Designing a Minibinder for a PepSY-like Domain

How does a small helical protein grip a surface where acidic and basic side chains lie among nonpolar ones? Covering nonpolar groups is generally favorable, but taking water away from a charge is costly unless a partner replaces it. This is the problem posed by the strands and loops of our target, a putative beta-lactamase-inhibitor-like PepSY-like domain-containing protein from the Chryseobacterium group.

Target sequence: MKIRKGLIPMIAASLLLASCEKKVVVQDQTGNETSVSDAPNTTISNNETVQREDLPEPVKSFVDKHYAGTGVAHYELKTIPAMGDRYEVKMNNGAEIDFDKDGNWEEIKDGQGVPDALVPQNILSYVQQNYPGIKIKSIDKDKNKIKVDLLNDIDLEFDSNGTFIRIDK

Starting binder, 73 residues: SLPMAIDEIARFMMSMYKERRRRGLREEDADEIYREGLREIERRYGGFPPEDKRELYRVANEWYDYLMEKARR

Predicted structure:
Amino acid sequence: MKIRKGLIPMIAASLLLASCEKKVVVQDQTGNETSVSDAPNTTISNNETVQREDLPEPVKSFVDKHYAGTGVAHYELKTIPAMGDRYEVKMNNGAEIDFDKDGNWEEIKDGQGVPDALVPQNILSYVQQNYPGIKIKSIDKDKNKIKVDLLNDIDLEFDSNGTFIRIDK
Amino acid sequence: SLPMAIDEIARFMMSMYKERRRRGLREEDADEIYREGLREIERRYGGFPPEDKRELYRVANEWYDYLMEKARR
């Protein structure tokens, strides 16, 4: 007499779970599990259109001084993960200026050319001498370096004192 | 220190975001930046206590949500 044992191996392969749970599961120190998943309608957007009156005075002064003839499309408050609040001014001509929470500019993008007055003098002198007639389309101050993108798509890197380091790309 | 490590990871991911944003951010860019953020955490801070690494991963996860929101607009 032979008894046949039925073994039902339940192997579930879910290909959809891999695409929906790309993030690392994080637990707090109390052992509570905080799972971060893609919520279909969750807006994590930290950009908020604001009024001119909501901006720090240095931001308003900057725009009035350097972009007086250019209309403003809108102002934004940006909350960036782990970096805090920033302000952005978008001009009607497509120029964009980002400011820190205190109203100091951090990045300028201007397809018409970043105004010379906004470029640190030694960086401006370097660009004019080595790339005569080529406008700066963006300047970005990082923690310890300054990145400058030229209209001819050459990217330059300077230290925080404005001394040339390298051509990027 | 943990606050400095958080700042460094956030700035690392911001730098990649700015670079890819120049050609239009796509969903695969958000995936790549997230993977690079996780790799950088392990490369620089793999020896941190587990509770501190959890905070770094939480920052990377917030960045992924931010990047994916930007890519989908």
């Amino acid at each position: 007499m032979k008894i046949r044992k039925g073994l039902i191996p339940m192997i579930a392969a879910s290909l959809l779970l891999a695409s929906c749970e790309k993030k690392v599961v994080v637990q707090d120190q109390t052992g509570n599990e905080t799972s971060v998943s893609d919520a279909p309608n969750t807006t994590i957007s930290n950009n908020e259109t604001v009024q001119r009156e909501d901006l720090p005075e240095p931001v308003k002064s900057f725009v009035d001084k350097h972009y007086a003839g250019t209309g403003v499309a809108h102002y934004e408050l940006k909350t960036i993960p782990a970096m805090g609040d920033r302000y952005e001014v978008k001009m009607n001509n497509g120029a964009e200026i980002d400011f820190d929470k205190d109203g100091n500019w951090e990045e300028i993008k201007d397809g018409q050319g970043v105004p010379d007055a906004l470029v640190p003098q030694n960086i401006l002198s370097y660009v004019q001498q080595n790339y005569p007639g080529i406008k700066i389309k963006s300047i970005d101050k990082d923690k310890n370096k300054i990145k400058v993108d030229l209209l001819n798509d050459i990217d330059l890197e300077f230290d925080s004192n404005g001394t040339f380091i390298r051509i990027d790309k | 220190s943990l606050p400095m490590a958080i700042d460094e990871i956030a700035r690392f991911m911001m730098s990649m975001y700015k670079e890819r944003r120049r050609r239009g951010l796509r969903e695969e860019d958000a995936d790549e930046i997230y993977r690079e953020g996780l790799r950088e955490i392990e490369r620089r801070y793999g020896g941190f206590p587990p509770e501190d690494k959890r905070e770094l991963y939480r920052v990377a996860n917030e960045w992924y949500d931010y990047l994916m929101e930007k890519a989908r607009r």

All structures and binding effects described here are computed, not measured in a laboratory. Each mutant is made from, and compared with, the best design so far, initially the starting binder.

1. Problem: Might the A10V mutant be expected to bind the target more poorly? Solution: Yes, much poorer binding is expected. A10, in the binder's first helix, rests against target A82 and M83, and with valine no reliable bound arrangement emerges. The space probably cannot take a branched side chain. Alanine stays.

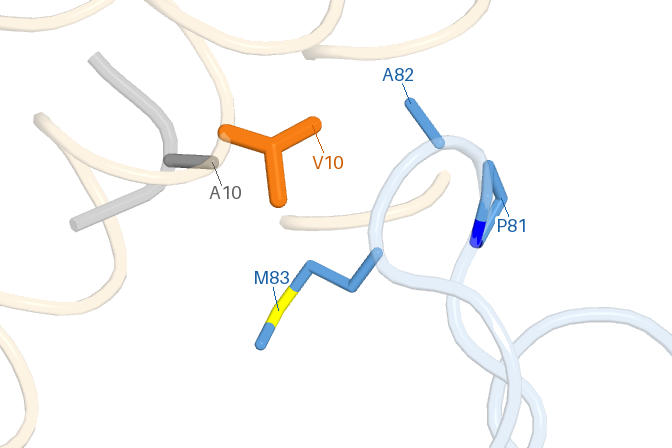
A10V beside target P81, A82 and M83, with the old side chain gray, the new one orange and target residues blue. In every panel, a dashed line is a polar contact in that particular model; the discussion ignores those that don't recur across predictions.

2. Problem: Does W63T raise predicted binding? Solution: It doesn't; it lowers it sharply. W63, in the binder's third helix, lies against target I80 and P81 and hydrogen-bonds to the P81 backbone. The mutant cannot be placed with confidence, presumably because threonine is too short to do either job. Tryptophan is retained.

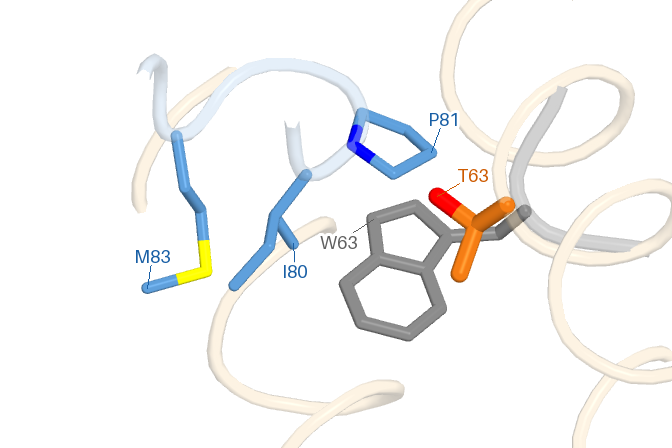
W63T, laid onto the earlier design's pose, with target I80, P81 and M83.

3. Problem: Is R21K predicted to bind the target less well than the best design so far? Solution: No, comparable binding is predicted. In the first helix, binder R21 forms a salt bridge with target E107 but sits near the positive target residues K78 and K109. Lysine loses the bridge and the approach to K78, so cost and relief may cancel. Arginine stays.

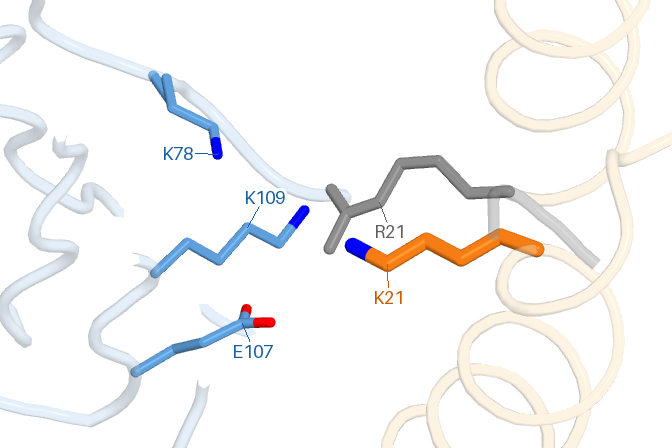
R21K with target K78, E107 and K109.

4. Problem: Is D65E deleterious to binding? Solution: No, it is predicted to be neutral. In the third helix, binder D65 pairs with target K23 but lies close to the like charge of target D38. Glutamate only grazes target K23 and I44, apparently giving up an attraction and a repulsion together. The substitution is not kept.

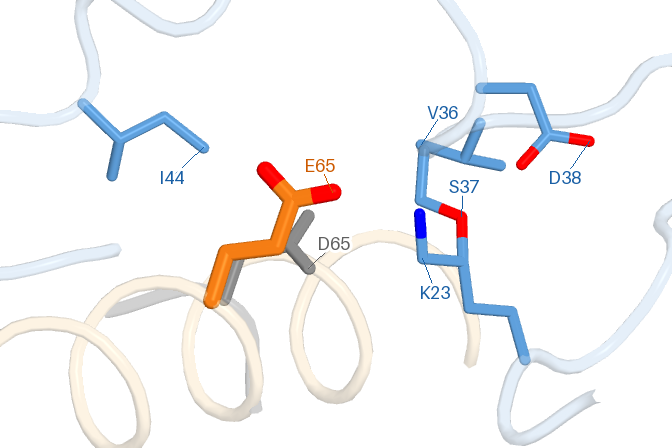
D65E with target K23, D38 and I44.

5. Problem: Would W63A be preferred over the best design so far for engaging the target? Solution: No, the existing design is predicted to bind far better. Alanine removes the ring that covers target I80 and P81, along with its hydrogen bond, and no convincing complex forms in the model. A methyl group seems a poor replacement, and W63 remains.

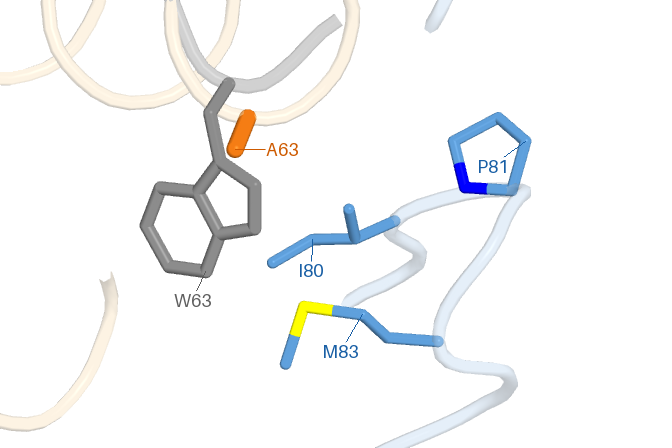
W63A with target I80, P81 and M83.

6. Problem: Might R54L be expected to bind more poorly? Solution: No; predicted binding is similar. Binder R54, in the third helix, contacts target V26 and Q27 and hydrogen-bonds to the Q27 backbone. Leucine keeps only the V26 contact, suggesting that the hydrogen bond is dispensable or that nonpolar packing compensates. Arginine stays.

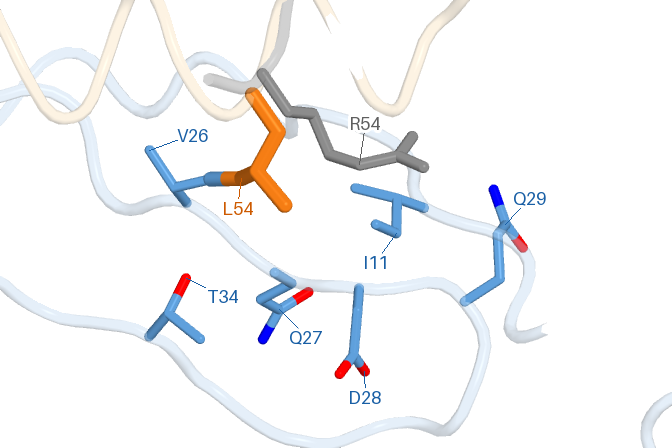
R54L with target V26, Q27 and their neighbors.

7. Problem: Does Y34L raise predicted binding? Solution: It doesn't; it lowers it greatly. Binder Y34, in the second helix, leans on target K23 and hydrogen-bonds to the backbone of target V24. The mutant has no dependable placement. Leucine lacks both ring and hydroxyl, so either loss could be responsible. Tyrosine is retained.

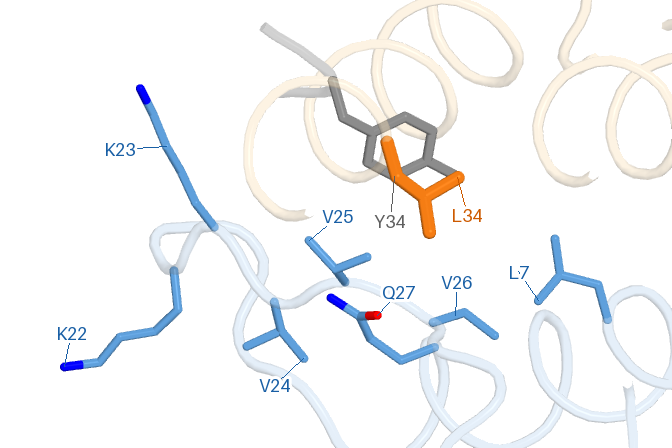
Y34L with target K23, V24 and surrounding residues.

8. Problem: Would R22K be expected to bind the target less well than the best design so far? Solution: No; better binding is expected. At this position in the binder's first helix, arginine and lysine both form salt bridges with target D149 and D155, so the contacts do not explain the gain. R22K is carried forward.

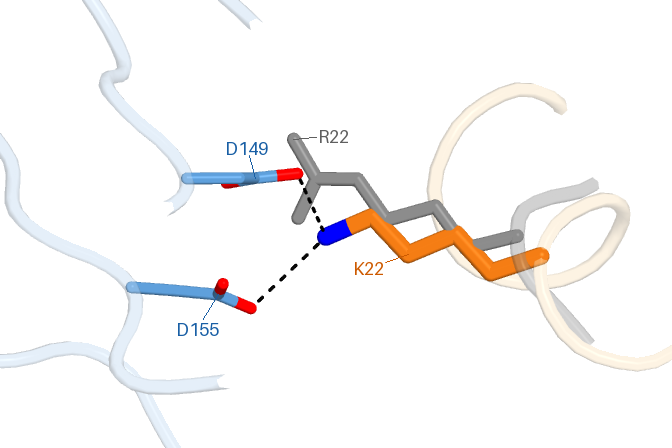
R22K with target D149 and D155.

9. Problem: Is E69L deleterious to binding? Solution: No, its computed effect is neutral. Binder E69, in the third helix, sits against target I44, whereas leucine merely brushes target I44 and N46. The nonpolar side chain probably buries too little surface to help. Glutamate stays.

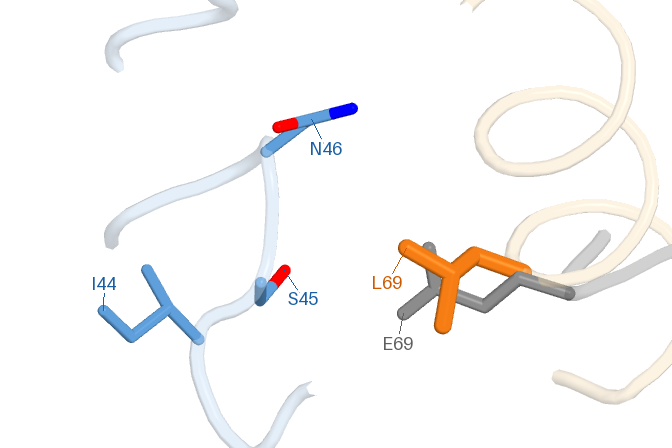
E69L with target I44, S45 and N46.

10. Problem: Would K70I be preferred over the best design so far? Solution: Yes, it is predicted to bind better. Binder K70, late in the third helix, only skims target N47. Isoleucine makes no lasting target contact, and a salt bridge between binder E19 and target K147 disappears. These contacts leave the improvement unexplained. K70I is carried forward with R22K.

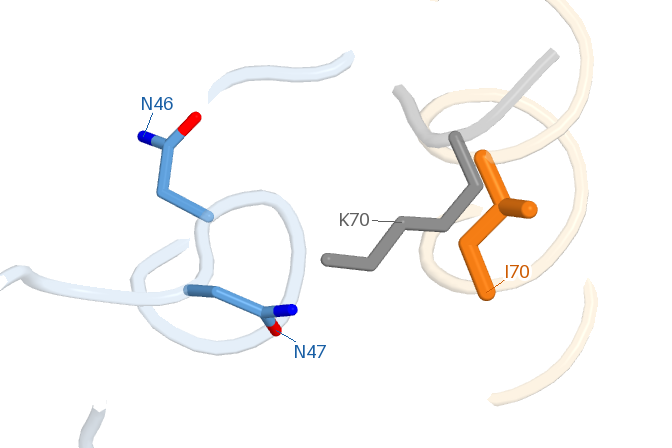
K70I with target N46 and N47.

11. Problem: Might W63D be expected to bind more poorly? Solution: Yes, far poorer binding is expected. Tryptophan's contacts with target I80 and P81 give way to a complex too uncertain to interpret. Aspartate cannot donate the hydrogen bond and would likely put a charge against nonpolar surface. W63 stays.

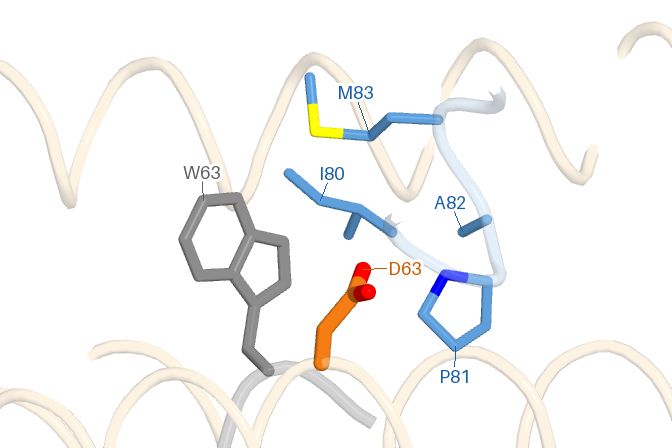
W63D with target I80, P81, A82 and M83.

12. Problem: Does A10T raise predicted binding? Solution: It doesn't; it lowers it steeply. Binder A10 nestles against target M83 in this design, and the mutant finds no credible fit. Threonine is more polar than valine but similarly branched, which points to bulk or low helix propensity as their shared fault. Alanine is retained.

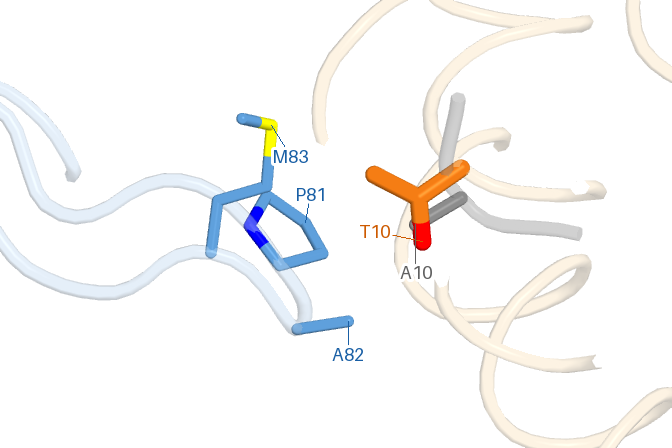
A10T with target P81, A82 and M83.

13. Problem: Is Y66F predicted to bind the target less well than the best design so far? Solution: No; much better binding is predicted. Binder Y66, in the third helix, contacts target I80 and P81. Phenylalanine keeps these and also reaches target N46 and K78 as the binder shifts. Binder E8 gains a salt bridge to target K143, and binder R21 gains bridges to target E88 and D98, while binder K22 loses target D155. Removing the hydroxyl may let the ring settle in without burying a polar group. Y66F is carried forward.

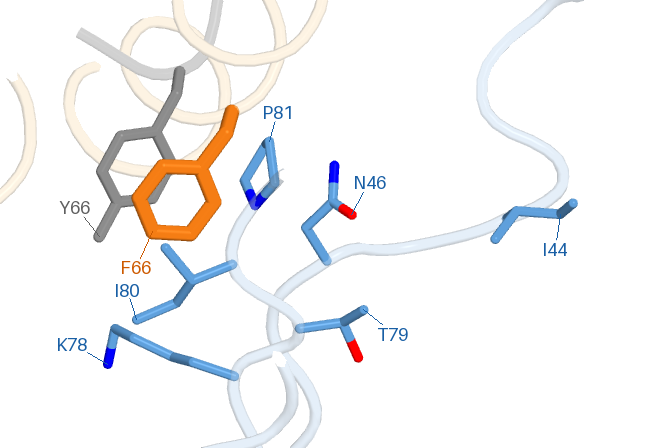
Y66F with target N46, K78, I80 and P81.

14. Problem: Is R73F deleterious to binding? Solution: No, it is modelled as neutral. R73, the binder's last residue, lies against target N47 and hydrogen-bonds to its backbone. Phenylalanine hardly reaches N47, suggesting that this terminal contact contributes little. Arginine stays.

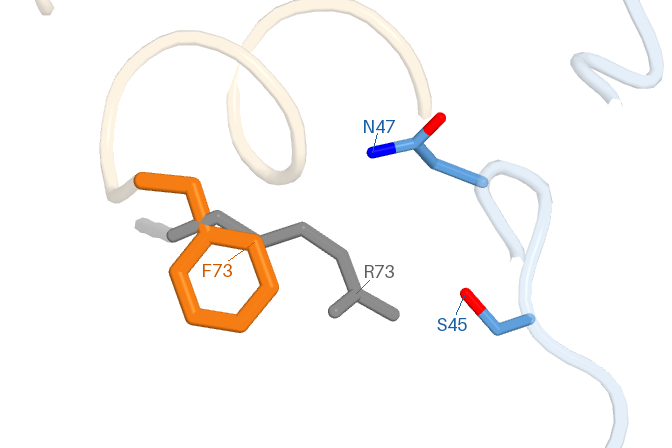
R73F with target S45 and N47.

15. Problem: Would W63V be preferred over the best design so far? Solution: No, the existing design is predicted to bind far better. Tryptophan still covers target I80 and P81 and bonds to the P81 backbone, while valine yields no trustworthy complex. Nonpolar character alone appears insufficient, and W63 stays.

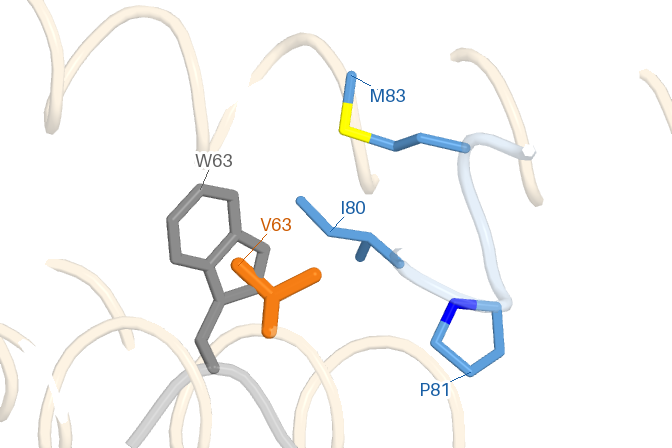
W63V with target I80, P81 and M83.

The best design overall combines R22K, K70I and Y66F, and is predicted to bind far better than the start.

Final sequence: SLPMAIDEIARFMMSMYKERRKRGLREEDADEIYREGLREIERRYGGFPPEDKRELYRVANEWYDFLMEIARR

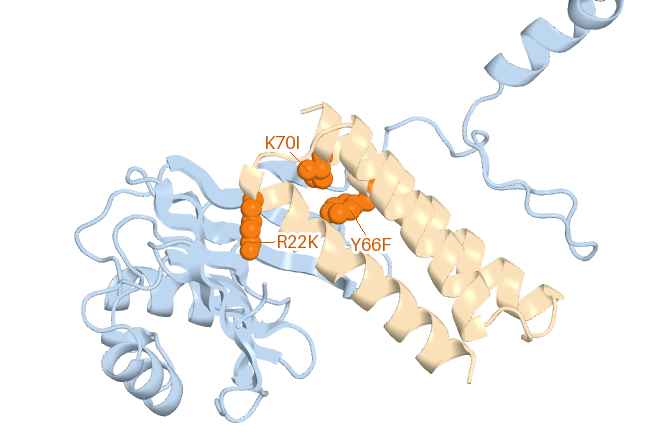
The final complex, with the target pale blue, the binder pale orange and side chains that differ from the start as orange spheres.

The predictions favor a binder built around the target's nonpolar stretch from I80 to M83. They call for tryptophan at binder position 63, offering a broad ring and a hydrogen-bond donor, phenylalanine over tyrosine at 66, and a small alanine at 10. They also favor tyrosine over leucine at 34, although Y34 is not among the final model's contacts.

Around this core, charged residues on the binder's first helix meet opposite charges on the target, with lysine preferred at 22. Isoleucine is preferred at 70, where it rests on target N47 and K78 in the final complex. Binder positions 21, 54, 65, 69 and 73 each tolerate the one substitution tried, without predicted gain. The changes to avoid, according to the predictions, are branched side chains at 10, leucine at 34, and small replacements for W63, whether nonpolar, polar or charged.